The target was an endonuclease from Candidatus Roizmanbacteria.

Target sequence: MQYFFYILRCADNSLYSGVTTDLNRRLSEHNGDGNKGAKYTRSHRPVQLVHTEQYEGRSAALRRESEVKNMTKEEKEKLLK

Starting antibody Fv, numbered sequentially along each chain: VH: EVQLVESGGGLVQPGKSLKLSCEASGFPFSSVAMHWVRQAPGRGLESVAYISNDGSEKKYADAVKGRFTVSRDNAKNLLFLQMNILKSEDTAMYYCARNPNLGLYWGQGTMVTVSS VL: DIQMTQSPSSLPASLGDRVTINCQASQDIANLLNWYQQKPGKAPKLLIYYANRLDDGVPSRFSGSGSGRDSSFTISSLESEDIGSYYCQQLFSITTTFGPGTKLEIK

All structures and effects on binding described here were computed predictions, not measurements.

The first trial, heavy Leu102Val + light Arg53Tyr + light Leu91Gln, ranked lower than the starting design. Heavy Leu102 had rested on target Val50 and His51, light Arg53 had hydrogen-bonded to the backbone of target Leu49, and light Leu91 had made a backbone hydrogen bond to target Gln54. The variant could not be placed reliably, so the responsible mutation remained unknown.

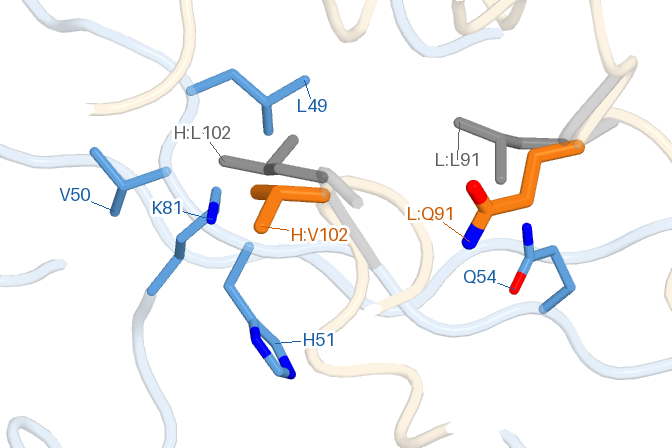
Heavy Leu102Val + light Leu91Gln are overlaid on the earlier pose near target Val50, His51 and Gln54, with old side chains gray, new ones orange and target residues blue. The close-ups each come from a single predicted structure, whose polar contacts are dashed; the text follows the consensus of the predictions, so the two can differ.

Heavy Lys59Tyr + light Arg53Val was also expected to hurt binding. It removed two positive side chains, one forming a salt bridge with target Glu56 and the other bonding to the target Leu49 backbone. Valine's side chain cannot donate such a bond, a plausible cost, although no dependable pose emerged.

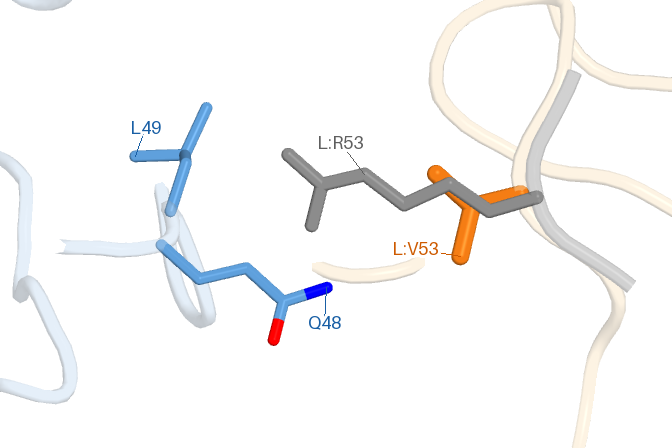
Light Arg53Val is overlaid on the earlier pose beside target Gln48 and Leu49.

Heavy Ala33Pro + heavy Glu57Gln ranked far higher and became the running best. Neither original residue had touched the target consistently, nor did the proline, but heavy Gln57 lay against target Glu56 and hydrogen-bonded to its backbone. Light Phe92 and Ile94 gained backbone bonds to target Gln54 and Gln2, respectively, while the heavy Lys59 salt bridge disappeared. Replacing an acid with an amide near target Glu56 may have relieved repulsion, though the proline could also have contributed by shaping its loop.

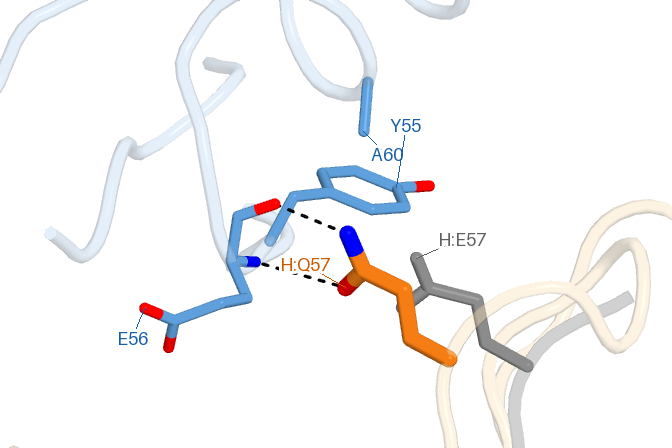
Heavy Glu57Gln is shown with target Tyr55, Glu56 and Ala60.

On this background, heavy Asn101Asp + light Asn31Ser ranked lower. Heavy Asn101 had bonded to the backbones of target Val50 and Thr52, whereas aspartate engaged only Thr52, perhaps because a carboxylate lacks the amide's hydrogen bond donor. Light Ser31 gave up a faint contact with target Asn24, and light Phe92 lost its bond to target Gln54.

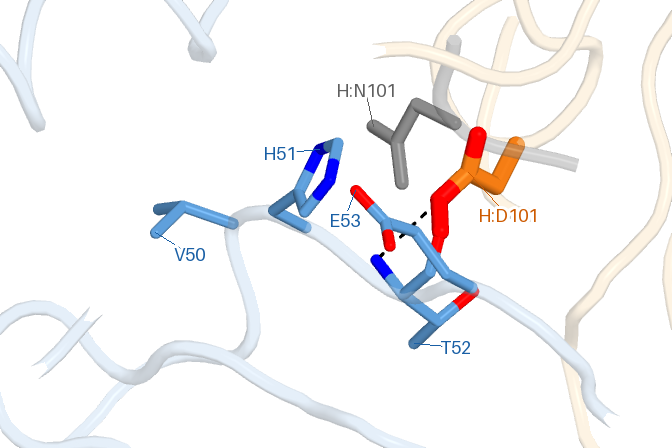
Heavy Asn101Asp is shown along target Val50, His51, Thr52 and Glu53.

Light Asn31Leu + light Phe92Trp was expected to hurt. The leucine only grazed target Asn24, as asparagine had, and the tryptophan kept the backbone bonds to target Gln2 and Gln54. The heavy Lys59 salt bridge even returned, so the contacts did not explain the decline.

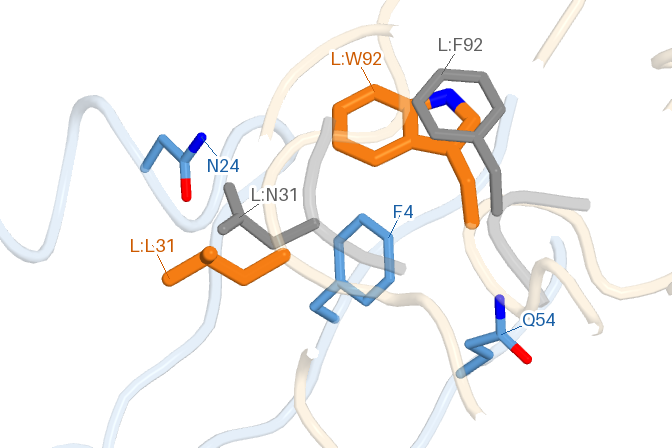
Light Asn31Leu + light Phe92Trp appear with target Phe4, Asn24 and Gln54.

Light Leu91Thr + light Ile94Met ranked about level with the running best and was not kept. Both positions retained their bonds, to target Gln54 and Gln2 respectively, and methionine covered much the same surface as isoleucine. Because these bonds came from the binder's backbone, they probably tolerated the new side chains.

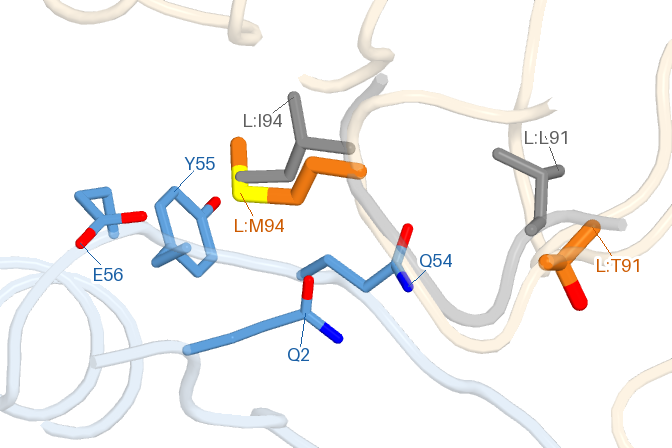
Light Leu91Thr + light Ile94Met appear with target Gln2, Gln54, Tyr55 and Glu56.

Heavy Leu102Asp + light Tyr50Thr + light Arg53Trp ranked far lower. In the running best, heavy Leu102 lay against target Phe4, Thr52 and Gln54, while light Tyr50 and Arg53 held target Leu49. The variant had no reliable placement. A charge in a partly nonpolar site, the missing tyrosine ring and the missing arginine were all possible causes.

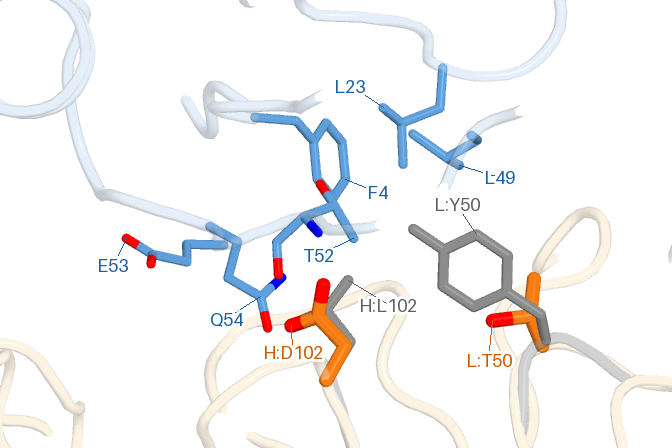
Heavy Leu102Asp + light Tyr50Thr are overlaid on the earlier pose near target Phe4, Leu49, Thr52 and Gln54.

Heavy Ser31Leu + heavy Leu102Ile was expected to hurt binding. Heavy Leu31 kept the backbone bond to target Arg64 and reached target Leu79, but heavy Ile102 contacted target Lys81 in place of Phe4, Thr52 and Gln54. This shift suggested that shape mattered at heavy position 102, since isoleucine is as nonpolar as leucine but branches closer to the backbone.

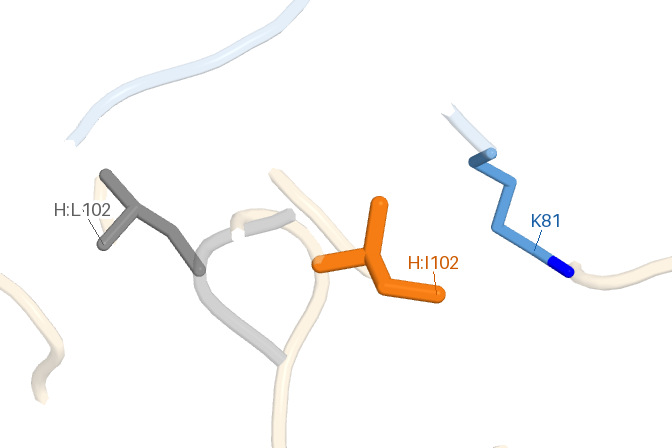
Heavy Leu102Ile is shown beside target Lys81, with the earlier binder overlaid on the new pose.

Heavy Asn101Tyr + light Tyr50Ile ranked far below the running best. The mutations removed the amide that bonded to the target Val50 and Thr52 backbones and the ring that covered target Leu49. Tyrosine may have been too bulky at heavy position 101, but the pose was too uncertain to tell.

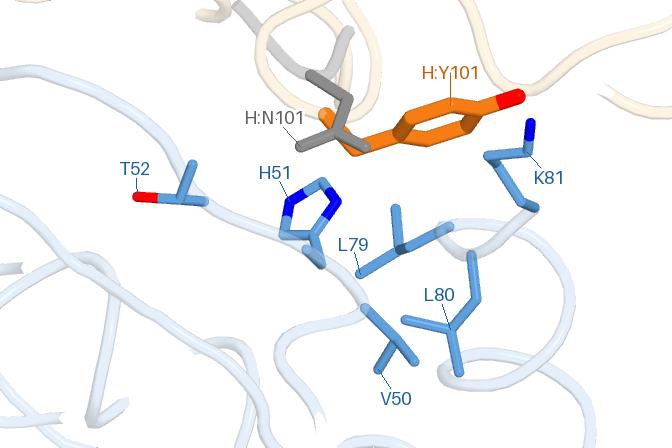
Heavy Asn101Tyr is shown among target Val50 to Thr52 and Leu79 to Lys81.

Heavy Asn101Ser + light Ile94Met left the ranking essentially unchanged and was set aside. Serine only brushed the target around Val50, His51 and the C-terminus, while methionine preserved the isoleucine's contacts. The hydrogen bonds of heavy Asn101 therefore seemed dispensable, and any harm from aspartate or tyrosine there more likely reflected charge or bulk.

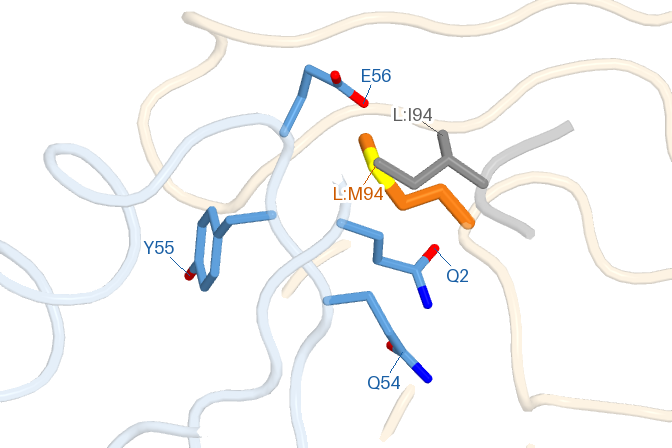
Light Ile94Met is shown with target Gln2, Gln54, Tyr55 and Glu56.

Light Ala30Val + light Leu32Gly + light Phe92Asn was expected to hurt greatly. Valine gained contact with target Asn24, but glycine abandoned the leucine's packing against target Phe4 and Leu23, and asparagine lost the backbone bond to target Gln54. Uncovering that hydrophobic patch was a likely cost, though no trial isolated it.

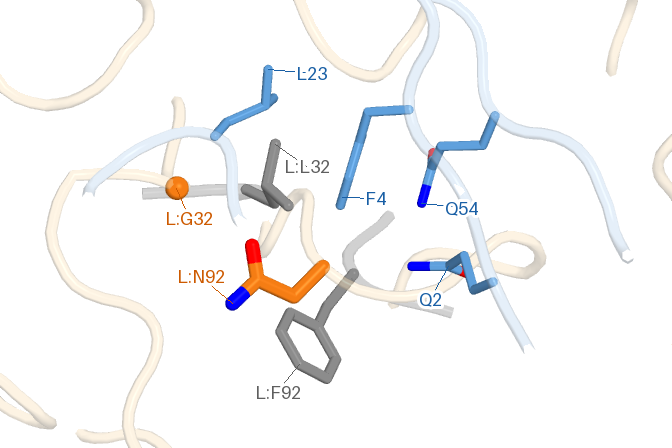
Light Leu32Gly + light Phe92Asn appear with target Gln2, Phe4, Leu23 and Gln54.

Heavy Ser31Tyr + light Ser93Thr ranked lower. Tyrosine retained the backbone bond to target Arg64 and added contact with target Met71, while threonine, like serine, only skimmed target Gln2 and Gln54. Nothing in these contacts accounted for the drop.

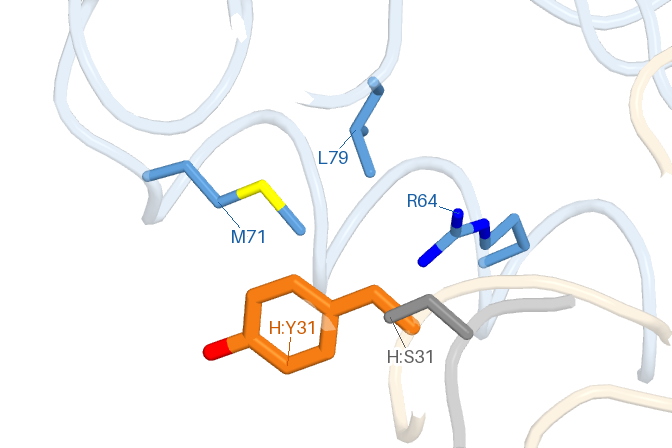
Heavy Ser31Tyr is shown with target Arg64, Met71 and Leu79.

Heavy Asn53His + light Ala30Gln was expected to help, and both mutations were carried forward. Histidine kept the hydrogen bond to target Tyr55, added one to target Glu67 and settled against target Tyr55 and Arg64. Where alanine had scarcely reached target Asn24, glutamine lay against it and bonded to its backbone and to target Asp22. Elsewhere, heavy Arg98 bonded to the target Lys81 backbone. Together, the longer polar side chains apparently outweighed a new close approach of like charges between heavy Asp54 and target Glu67.

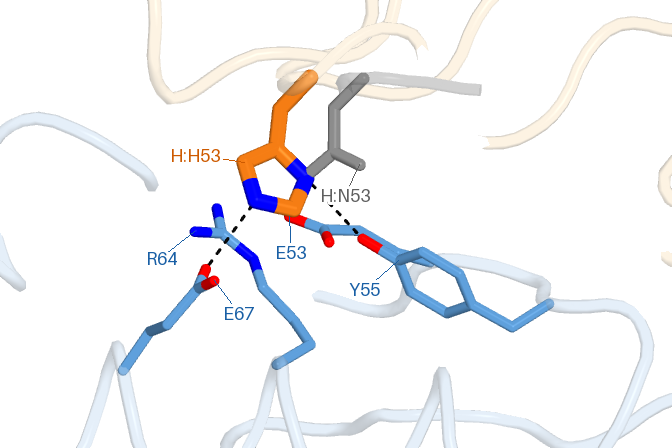
Heavy Asn53His is shown with target Glu53, Tyr55, Arg64 and Glu67.

Heavy Gln57Met + light Tyr50Phe ranked lower than the new running best. Methionine still covered target Tyr55 and Glu56, and phenylalanine still covered target Leu49, but the bond to the target Glu56 backbone was gone. Heavy Tyr50 also lost a bond to the target Gln54 backbone, and heavy His53 its packing against target Tyr55. This supported a role for the glutamine's amide, without excluding one for the light chain's tyrosine hydroxyl.

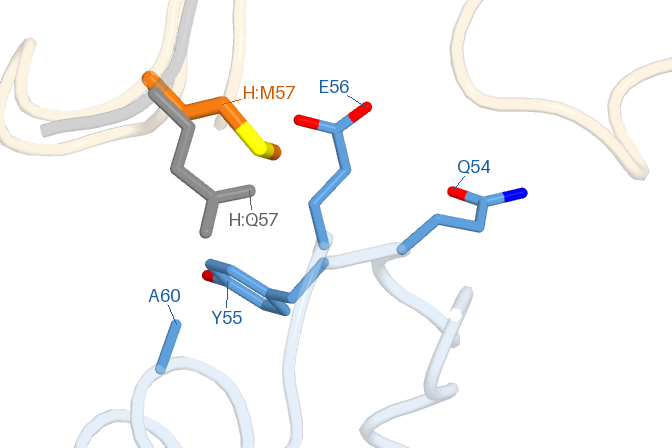
Heavy Gln57Met is shown with target Gln54, Tyr55, Glu56 and Ala60.

Heavy Pro33Arg + light Gln30Asn was expected to make little difference and was not adopted. Arginine kept the proline's contact with target Glu53 and added bonds to target Gln54 and the Thr52 backbone. The shorter asparagine lost the bonds to target Asp22 and Asn24, and heavy-chain contacts with target Lys78 and Lys81 also lapsed. Gains and losses may have cancelled.

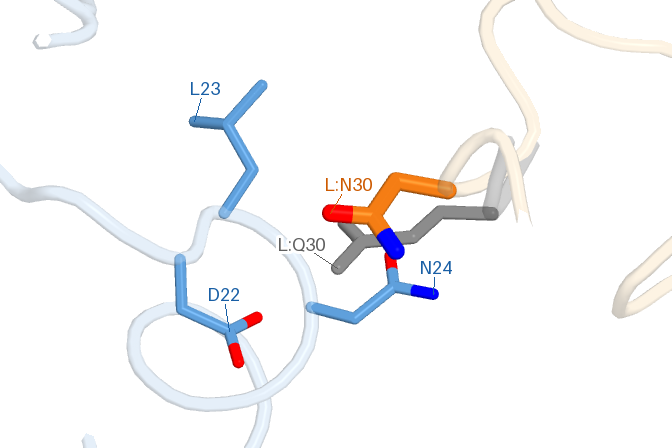
Light Gln30Asn is shown with target Asp22, Leu23 and Asn24.

Heavy Ser31Thr + light Gln30Asn ranked lower. Threonine added contact with target Leu79, but asparagine again touched target Asn24 without hydrogen bonding, and heavy His53 no longer lay against target Tyr55. The repeated loss of bonds suggested that light position 30 needed glutamine's extra methylene to reach its partners.

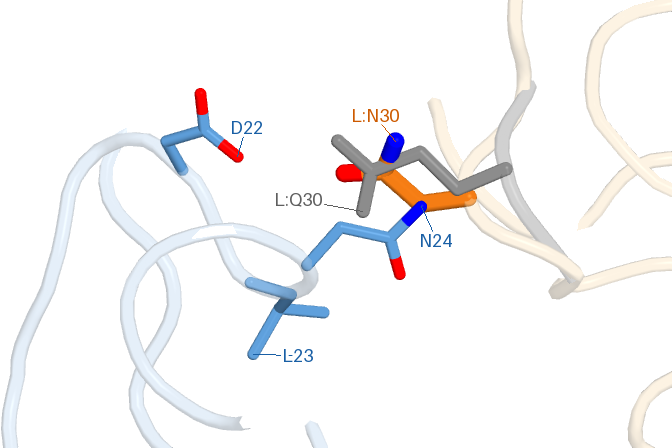
Light Gln30Asn appears beside target Asp22, Leu23 and Asn24.

With heavy Ser31Val + heavy Lys59Pro, the ranking barely moved and the running best stood. Valine added nonpolar contacts with target Met71 and Leu79, whereas proline removed the salt bridge to target Glu56, which the running best had regained. Either the packing offset the loss or this intermittent bridge contributed little.

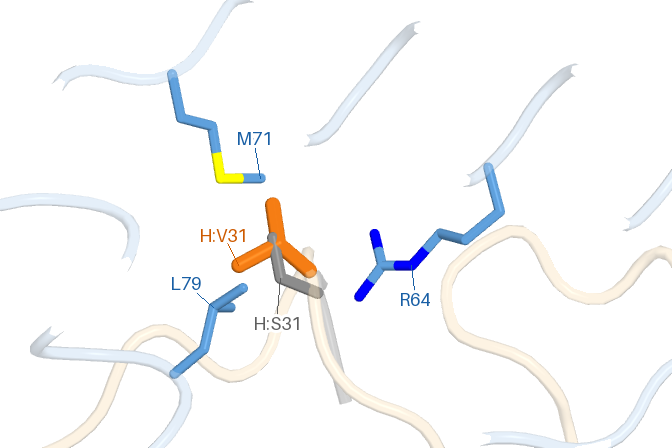
Heavy Ser31Val is shown with target Arg64, Met71 and Leu79.

Heavy Ser52Asn + heavy Pro100Ala + light Ile94Met ranked higher and was kept. Asparagine, like serine, only grazed target Tyr55, and alanine gave up the proline's contact with target Lys81. Methionine lost the backbone bond to target Gln2 but extended the packing from target Gln54 to Tyr55 and Glu56. That wider coverage may have helped, but the same mutation had appeared in two neutral trials, so the gain could not be assigned to it alone.

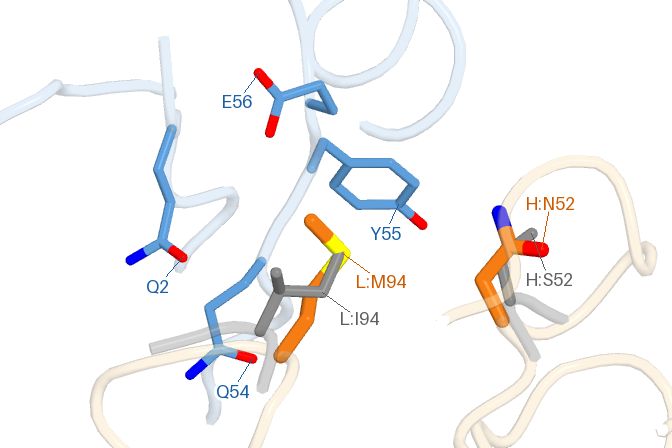
Light Ile94Met + heavy Ser52Asn appear with target Gln2, Gln54, Tyr55 and Glu56.

This design was the best overall and ranked far higher than the start, with a confidently predicted interface. It carried heavy Ala33Pro + Ser52Asn + Asn53His + Glu57Gln + Pro100Ala and light Ala30Gln + Ile94Met.

Final sequence: VH: EVQLVESGGGLVQPGKSLKLSCEASGFPFSSVPMHWVRQAPGRGLESVAYINHDGSQKKYADAVKGRFTVSRDNAKNLLFLQMNILKSEDTAMYYCARNANLGLYWGQGTMVTVSS VL: DIQMTQSPSSLPASLGDRVTINCQASQDIQNLLNWYQQKPGKAPKLLIYYANRLDDGVPSRFSGSGSGRDSSFTISSLESEDIGSYYCQQLFSMTTTFGPGTKLEIK

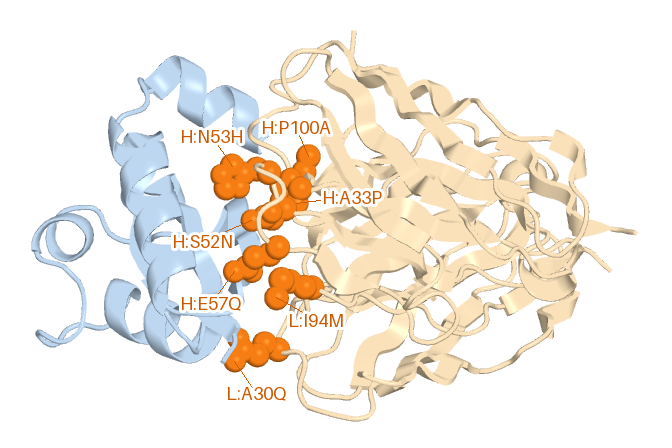
The final complex is shown with the target pale blue, the binder pale orange and side chains that differ from the start as orange spheres.

Overall, the predictions favored a binder that engaged the target strand from Gln54 to Glu56, using backbone hydrogen bonds from light positions 91 and 92, a nonpolar side chain at light 94 and a neutral amide at heavy 57. They also favored polar side chains with sufficient reach: histidine at heavy 53 for target Tyr55 and Glu67, and glutamine at light 30 for target Asp22 and Asn24. Hydrophobic cover came from light Leu32 and Phe92 around target Phe4, and from light Tyr50 and heavy Leu102 along target Leu49 to Thr52, with light Arg53 bonding to that strand's backbone.

Because mutations were always combined, the cautions remained inferences. The predictions disfavored replacing heavy Leu102 or light Leu32, Tyr50, Arg53 or Phe92, placing an acid at heavy 57 or 101, and putting a large side chain at heavy 31 or 101. Gaining the salt bridge to target Glu56, or extra packing near target Met71 and Leu79, was not enough to improve predicted binding.